The target is DNA sulfur modification protein DndE from Aquificae.

Target sequence: MKFNRIILDKKISQKLFILKGRTGLTPNILCRFGLILSLKDPTVPDPKWYKQDGQELMRHVLLGDLDTILICLFKQRAYRDGVNLKDEKLLLELFRAHINRGAELLYNRIKNLSSIKELIDL

Starting nanobody, numbered sequentially along the chain: QVQLVESGGGLVQAGGSLRLSCVVSGSTFNTLAIGWYRQAPGKQRELVAAIFSDGDTIYVDSVKGRFTISKDNAKKTVYLQMNSLKPEDTADYFCNLEPKTGDYPDVWGQGTQVTVSS

Co-folded model of the target and the binder:
Amino acid sequence: MKFNRIILDKKISQKLFILKGRTGLTPNILCRFGLILSLKDPTVPDPKWYKQDGQELMRHVLLGDLDTILICLFKQRAYRDGVNLKDEKLLLELFRAHINRGAELLYNRIKNLSSIKELIDL
Amino acid sequence: QVQLVESGGGLVQAGGSLRLSCVVSGSTFNTLAIGWYRQAPGKQRELVAAIFSDGDTIYVDSVKGRFTISKDNAKKTVYLQMNSLKPEDTADYFCNLEPKTGDYPDVWGQGTQVTVSS
């Protein structure tokens, strides 16, 4: 899957800024935890719910050393959802939707740093 | 290249007021938001309030109605007006700048102490 950056929805960037205060974690790290939550959620996020008017995250910042694993997990979910894995445009749209929805799910669950530890133990 | 300098902290009686200032030096082109955080002894740092480049503001529940964040673009300064101060507001207060592009590090000031005596 080919892309250089993700631009978040502004409302999601606001939630990540709040989460940074609660957790001490940066938006890129928070997005990784959020992505996992979104991939476990049985519903498919709708790309049309999220604008691209927030913070920009370069791919190497967003995914880091976990790039291969996270992309593989996303593609496995997309395959199970019936997405044609050769449709690169749709894959990228769904990946952005999962990133945004994941941050929203994380925001709704996280109240402090100990809440992060509980999510890791899931 | 961007630096933040806080001022305006001090000792104040409960029910009193203080205004904190965060002066931004350098370019503000790559700014998503400027926020005030606080850290009391033995506690985790928490967001207090933030103002986004488009003017939107957020507040945590414990300060709503008592604290007001604002900015003066000509002076490159973000203010936190703190009214009806309580002993629970005692903390080190830090200014933070979150960049629009997350491949740049955020920026922190060195902090200013606020002490509210009963």

Every structure and outcome here is a computed prediction, with no measured affinity behind it.

We begin with two binder mutations, D to E at position 54 and E to R at position 98. The calculation strongly disfavors them, so the starting nanobody remains our incumbent, the design to beat. Its D54 and E98 form salt bridges with target K10 and K20 respectively, whereas the variant cannot be placed reliably. Arginine beside a lysine suggests charge repulsion, though either mutation could be responsible.

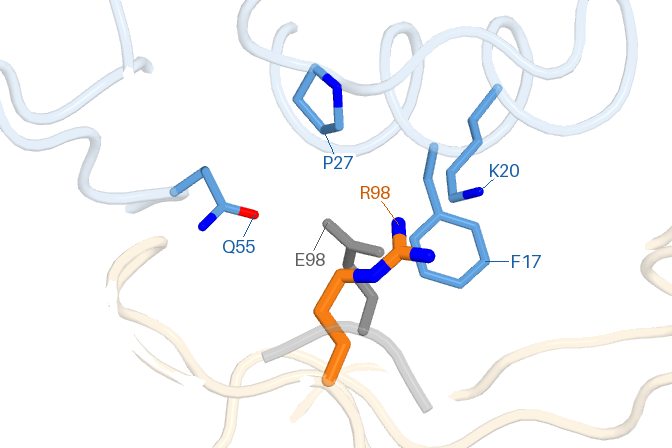
E to R at position 98, old side chain gray and new orange, with target F17, K20, P27 and Q55 in blue. These views use one predicted model apiece and draw its polar contacts as dashes; the text goes by what most predictions agree on, which may be fewer bonds.

Now take E to T at position 98. This design is favored and becomes the incumbent. In CDR3, threonine still rests against target F17, trades the K20 salt bridge for a hydrogen bond, and gives up the bond to target Q55. Binder I58 joins in on F17, while framework Y37 and L47 lose contacts. Perhaps the shorter side chain lets the binder settle better around F17.

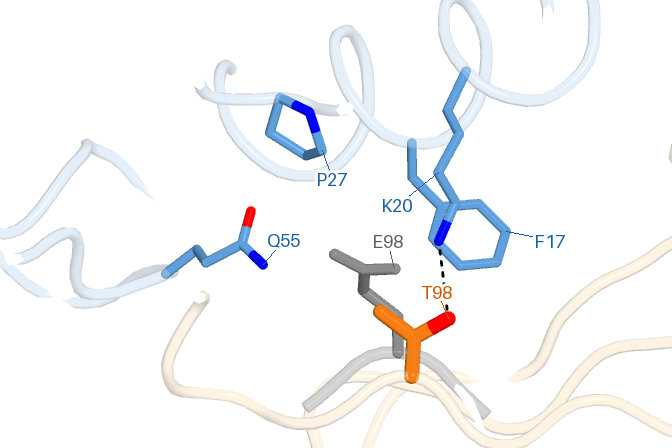
E to T at position 98, with target F17, K20, P27 and Q55.

Next come D to Y at position 56 and Y to L at position 104. The calculation favors the pair, and we keep both. In CDR2, the aspartate's salt bridge to target K10 and hydrogen bond to Q14 give way to a tyrosine lying against Q14. Neither residue at binder 104 makes a lasting contact. The new packing may help, but we cannot divide the credit.

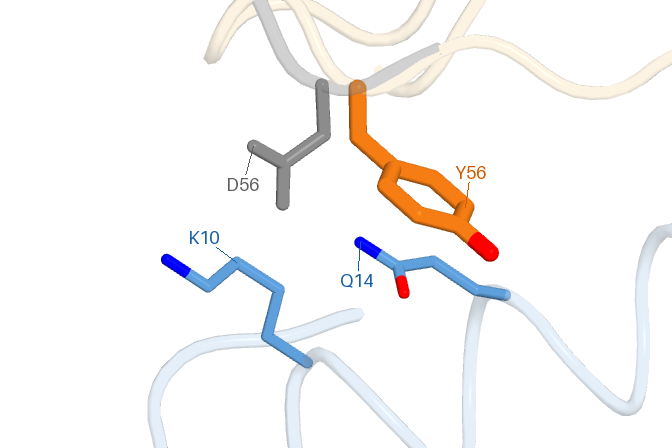
D to Y at position 56, with target K10 and Q14.

What about P to L at position 99? The calculation is indifferent, and the incumbent stays. Both residues hydrogen-bond to target Q55 through the backbone, which may be why the side chain matters little. Binder D103 gains a bond to the backbone of target M58, without evident benefit.

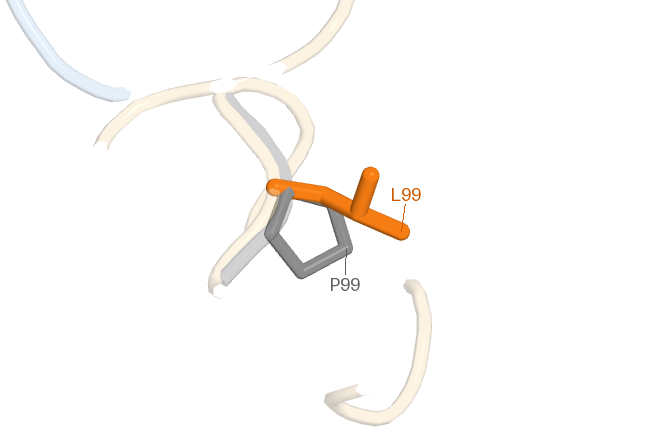
P to L at position 99, with no target residue near enough to draw.

Pair P to L at position 99 with P to R at position 105, and the design comes out about level, so neither is kept. The bond to target Q55 persists, and R105 finds no steady partner. Binder T101 gains packing with target E56, and L104 with target N28 and L57. Possibly offsetting that, binder G102 loses its backbone bond to E56 and D103 its packing against M58.

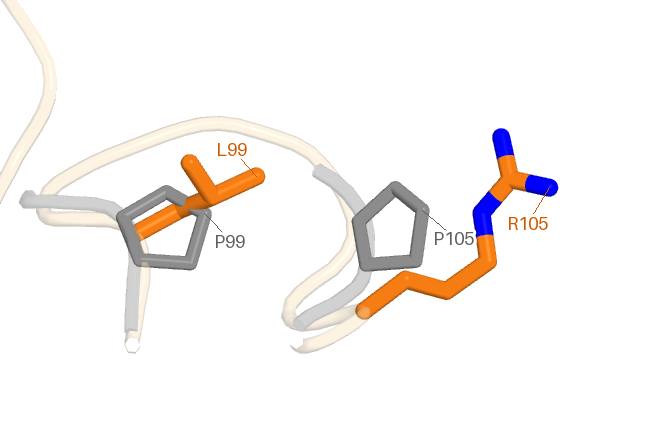
P to L at position 99 and P to R at position 105, with no target residue within drawing range.

Now combine P to L at position 99 with K to L at position 100. This is favored, and both enter the incumbent. Binder L100 keeps the backbone pairing with target E56 and adds packing against target G54. Elsewhere, binder D54 gains a hydrogen bond to Q14, and L32 eases off Q55. Since L99 alone changes little, L100 probably makes the difference, perhaps by covering the exposed backbone at that glycine.

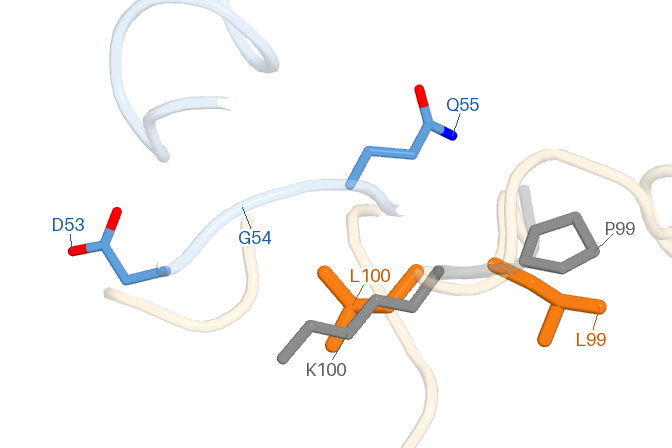
K to L at position 100 and P to L at position 99, with target D53, G54 and Q55.

In CDR1, we try T to V at position 31 and I to V at position 34. The design is disfavored and dropped. Neither position steadily engages the target before or after, so the contacts offer no explanation.

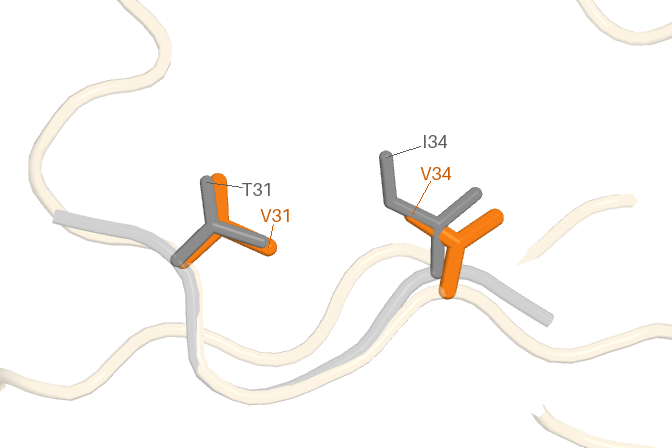
T to V at position 31 and I to V at position 34, with no target residue close enough to show.

Consider D to H at position 54 with Y to F at position 56. The calculation strongly disfavors this, and the incumbent stands. Binder D54 had held target K10 and Q14, with Y56 against Q14; now no dependable binding arrangement emerges. Losing the negative charge beside K10 is a plausible cause, but the tyrosine's hydroxyl disappears too.

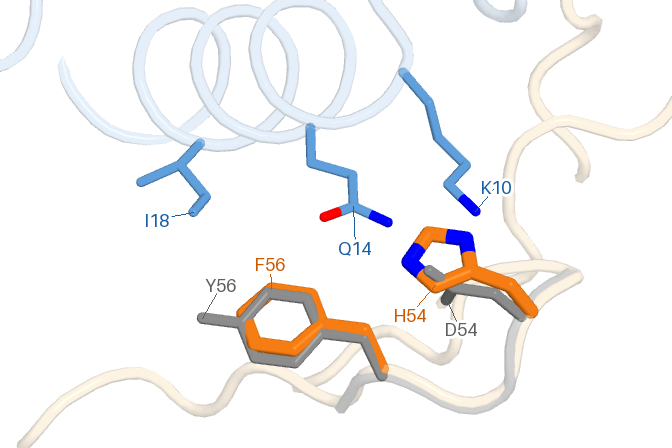
Y to F at position 56 and D to H at position 54, overlaid on the earlier pose, with target K10, Q14 and I18.

The next design carries L to N at position 99 and D to E at position 106. It is disfavored, and we keep neither. Binder 99 retains its backbone bond to target Q55, and 106 its salt bridge to target K20, leaving the decline unexplained by contacts.

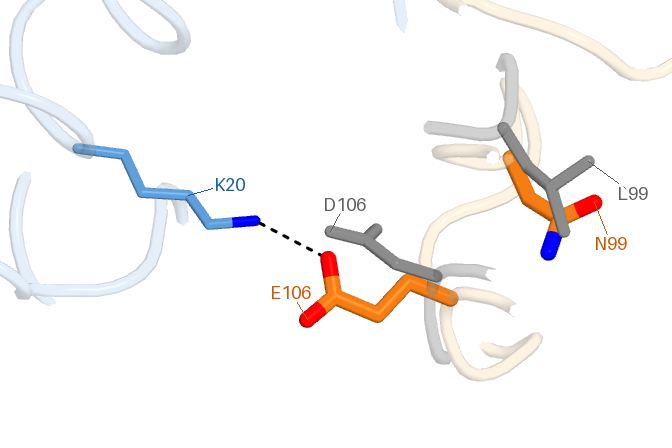
L to N at position 99 and D to E at position 106, with target K20.

Take L to R at position 32. It is strongly disfavored and set aside. The leucine only grazes target S13, F17 and Q55, yet with arginine the complex cannot be modelled confidently. This spot may have little tolerance for a long, charged side chain.

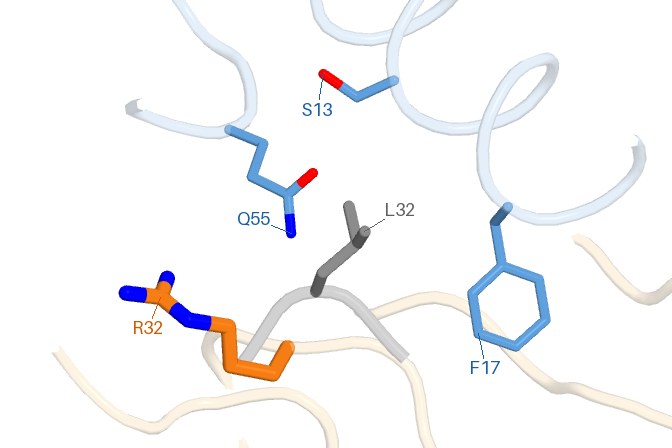
L to R at position 32, overlaid on the earlier pose, with target S13, F17 and Q55.

We turn to T to E at position 98 with L to N at position 100. The calculation strongly disfavors them, leaving the incumbent in place. Glutamate recovers its salt bridge to target K20 and hydrogen bond to Q55. But asparagine loses the packing on target G54, and binder I58 leaves F17. Both mutations retreat from earlier gains, suggesting that added polar bonds do not make up for this packing.

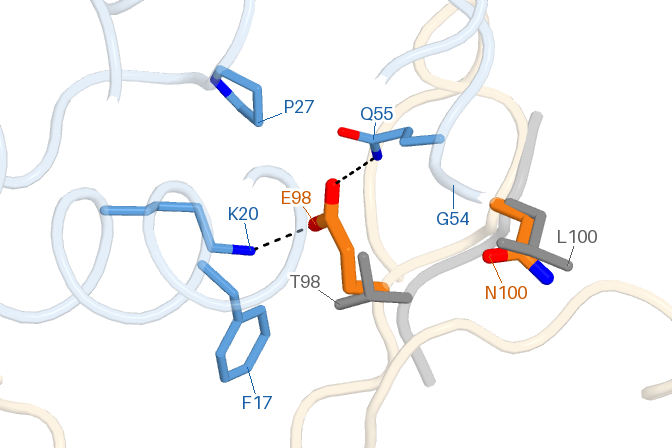
T to E at position 98 and L to N at position 100, with target F17, K20, P27, G54 and Q55.

Back in CDR2, we have D to S at position 54 and Y to M at position 56. This design is disfavored and discarded. The binder adopts a different pose: serine loses the aspartate's links to target K10 and Q14, and methionine lies against target K10 and G54 instead of Q14. The previous pair may help set the binder's orientation.

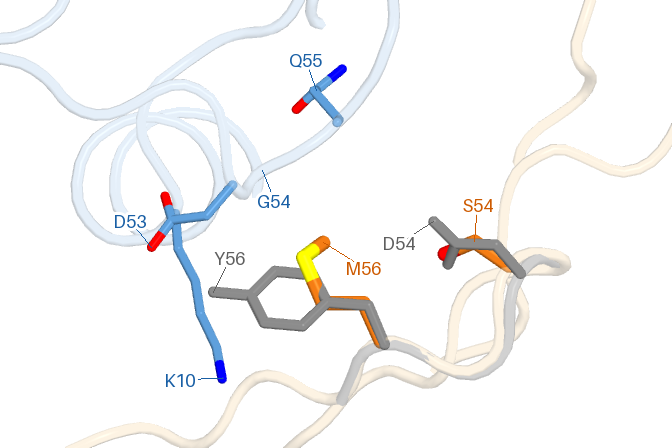
Y to M at position 56 and D to S at position 54, the old binder overlaid on the new pose, with target K10, D53, G54 and Q55.

How about L to A at position 100 and D to G at position 103? The calculation disfavors the pair, so nothing changes. Alanine preserves the backbone bond to target E56 but no longer covers G54. Binder D103 had bonded to the backbone of target M58 and nestled against M58 and V61; glycine merely brushes V61. Either truncation could account for the cost.

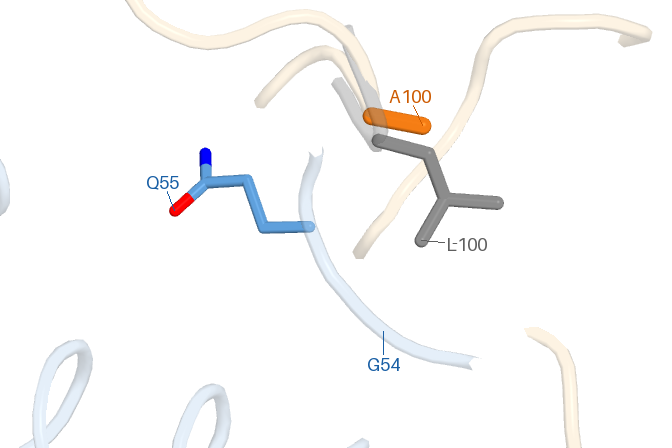
L to A at position 100, with target G54 and Q55.

Next is F to H at position 52. It is strongly disfavored, and phenylalanine stays. That ring sits against target Q14 and F17, while the histidine variant has no trustworthy placement. A smaller, more polar ring probably suits this patch of helix poorly.

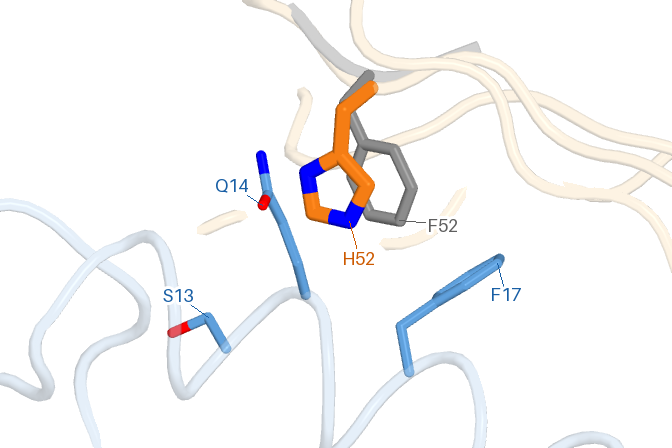
F to H at position 52, with target S13, Q14 and F17.

Then we try F to W at position 52 with L to W at position 100. The calculation strongly disfavors this design, and we drop it. Binder W52 contacts target S13 and Q14 but loses F17. Binder W100 lies against target G54 and Q55 but loses the backbone bond to E56. Extra bulk may disturb the fit at either site.

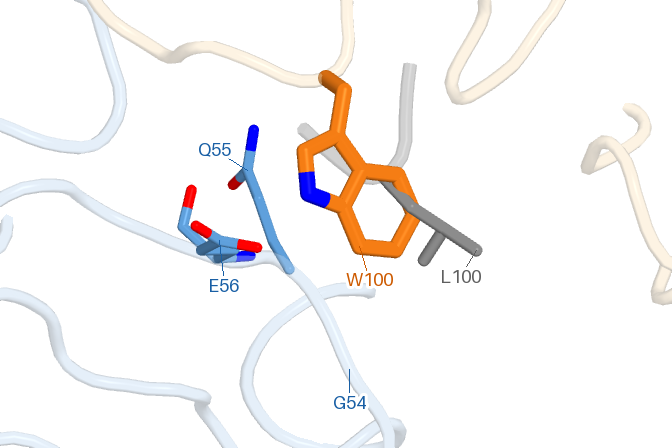
L to W at position 100, with target G54, Q55 and E56.

Now take P to R at position 105 with D to E at position 106. The design is favored and becomes the incumbent. R105 has no steady target contact, and E106 maintains the salt bridge to target K20. Binder L32 and L100 gain packing on target Q55, and L104 on P27, while binder D54 loses its bridge to K10 and G102 its bond to E56. Each mutation appeared earlier in a pair that brought no gain, so the benefit may depend on context, perhaps through a resettled CDR3.

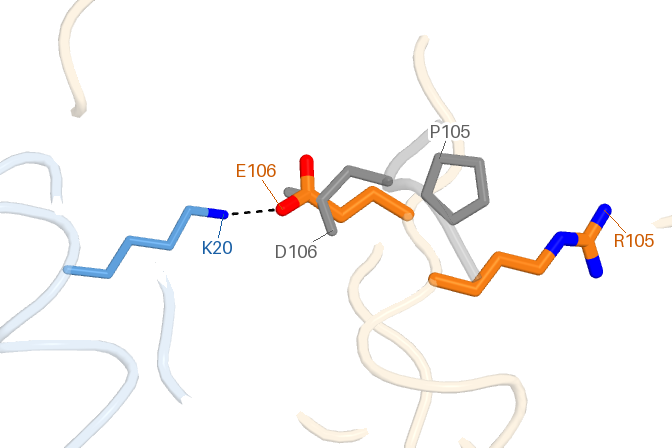
D to E at position 106 and P to R at position 105, with target K20.

That design is the overall best, strongly favored over the start and with a confidently predicted interface. It carries Y56, T98, L99, L100, L104, R105 and E106.

Final sequence: QVQLVESGGGLVQAGGSLRLSCVVSGSTFNTLAIGWYRQAPGKQRELVAAIFSDGYTIYVDSVKGRFTISKDNAKKTVYLQMNSLKPEDTADYFCNLTLLTGDLREVWGQGTQVTVSS

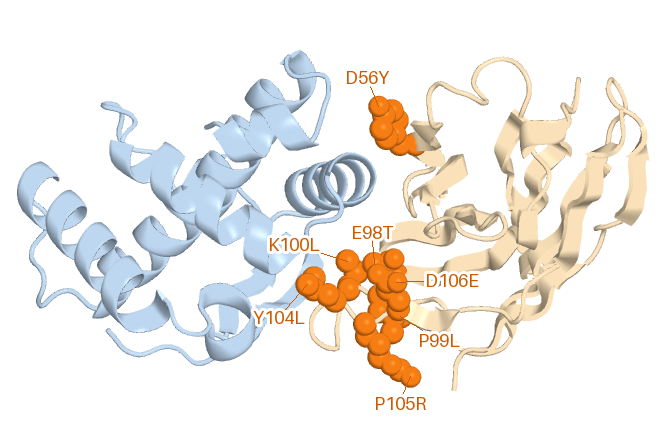
The final complex, target pale blue and binder pale orange, with side chains changed from the start as orange spheres.

So what does this target want? The predictions favor a largely nonpolar cradle for target F17, built from binder L32, A33, L47, A50, F52, I58 and T98, with phenylalanine at 52 and compact threonine preferred to glutamate at 98. Along the target strand from G54 to M58, they favor backbone bonds from binder 99 and 100, with leucine at 100 adding packing. Binder D103 against M58 and V61, and L104 against target P27, N28 and L57, extend that surface. The favored designs also keep acids near target lysines: binder 106 by K20, and binder 54 by K10 or, in the final model, K11.

The predictions argue against arginine at binder 32 and histidine at 52. From paired mutations, and so less certainly, they also discourage arginine at 98, replacing the aspartate at 54, tryptophans at 52 and 100, and trimming back 100 and 103.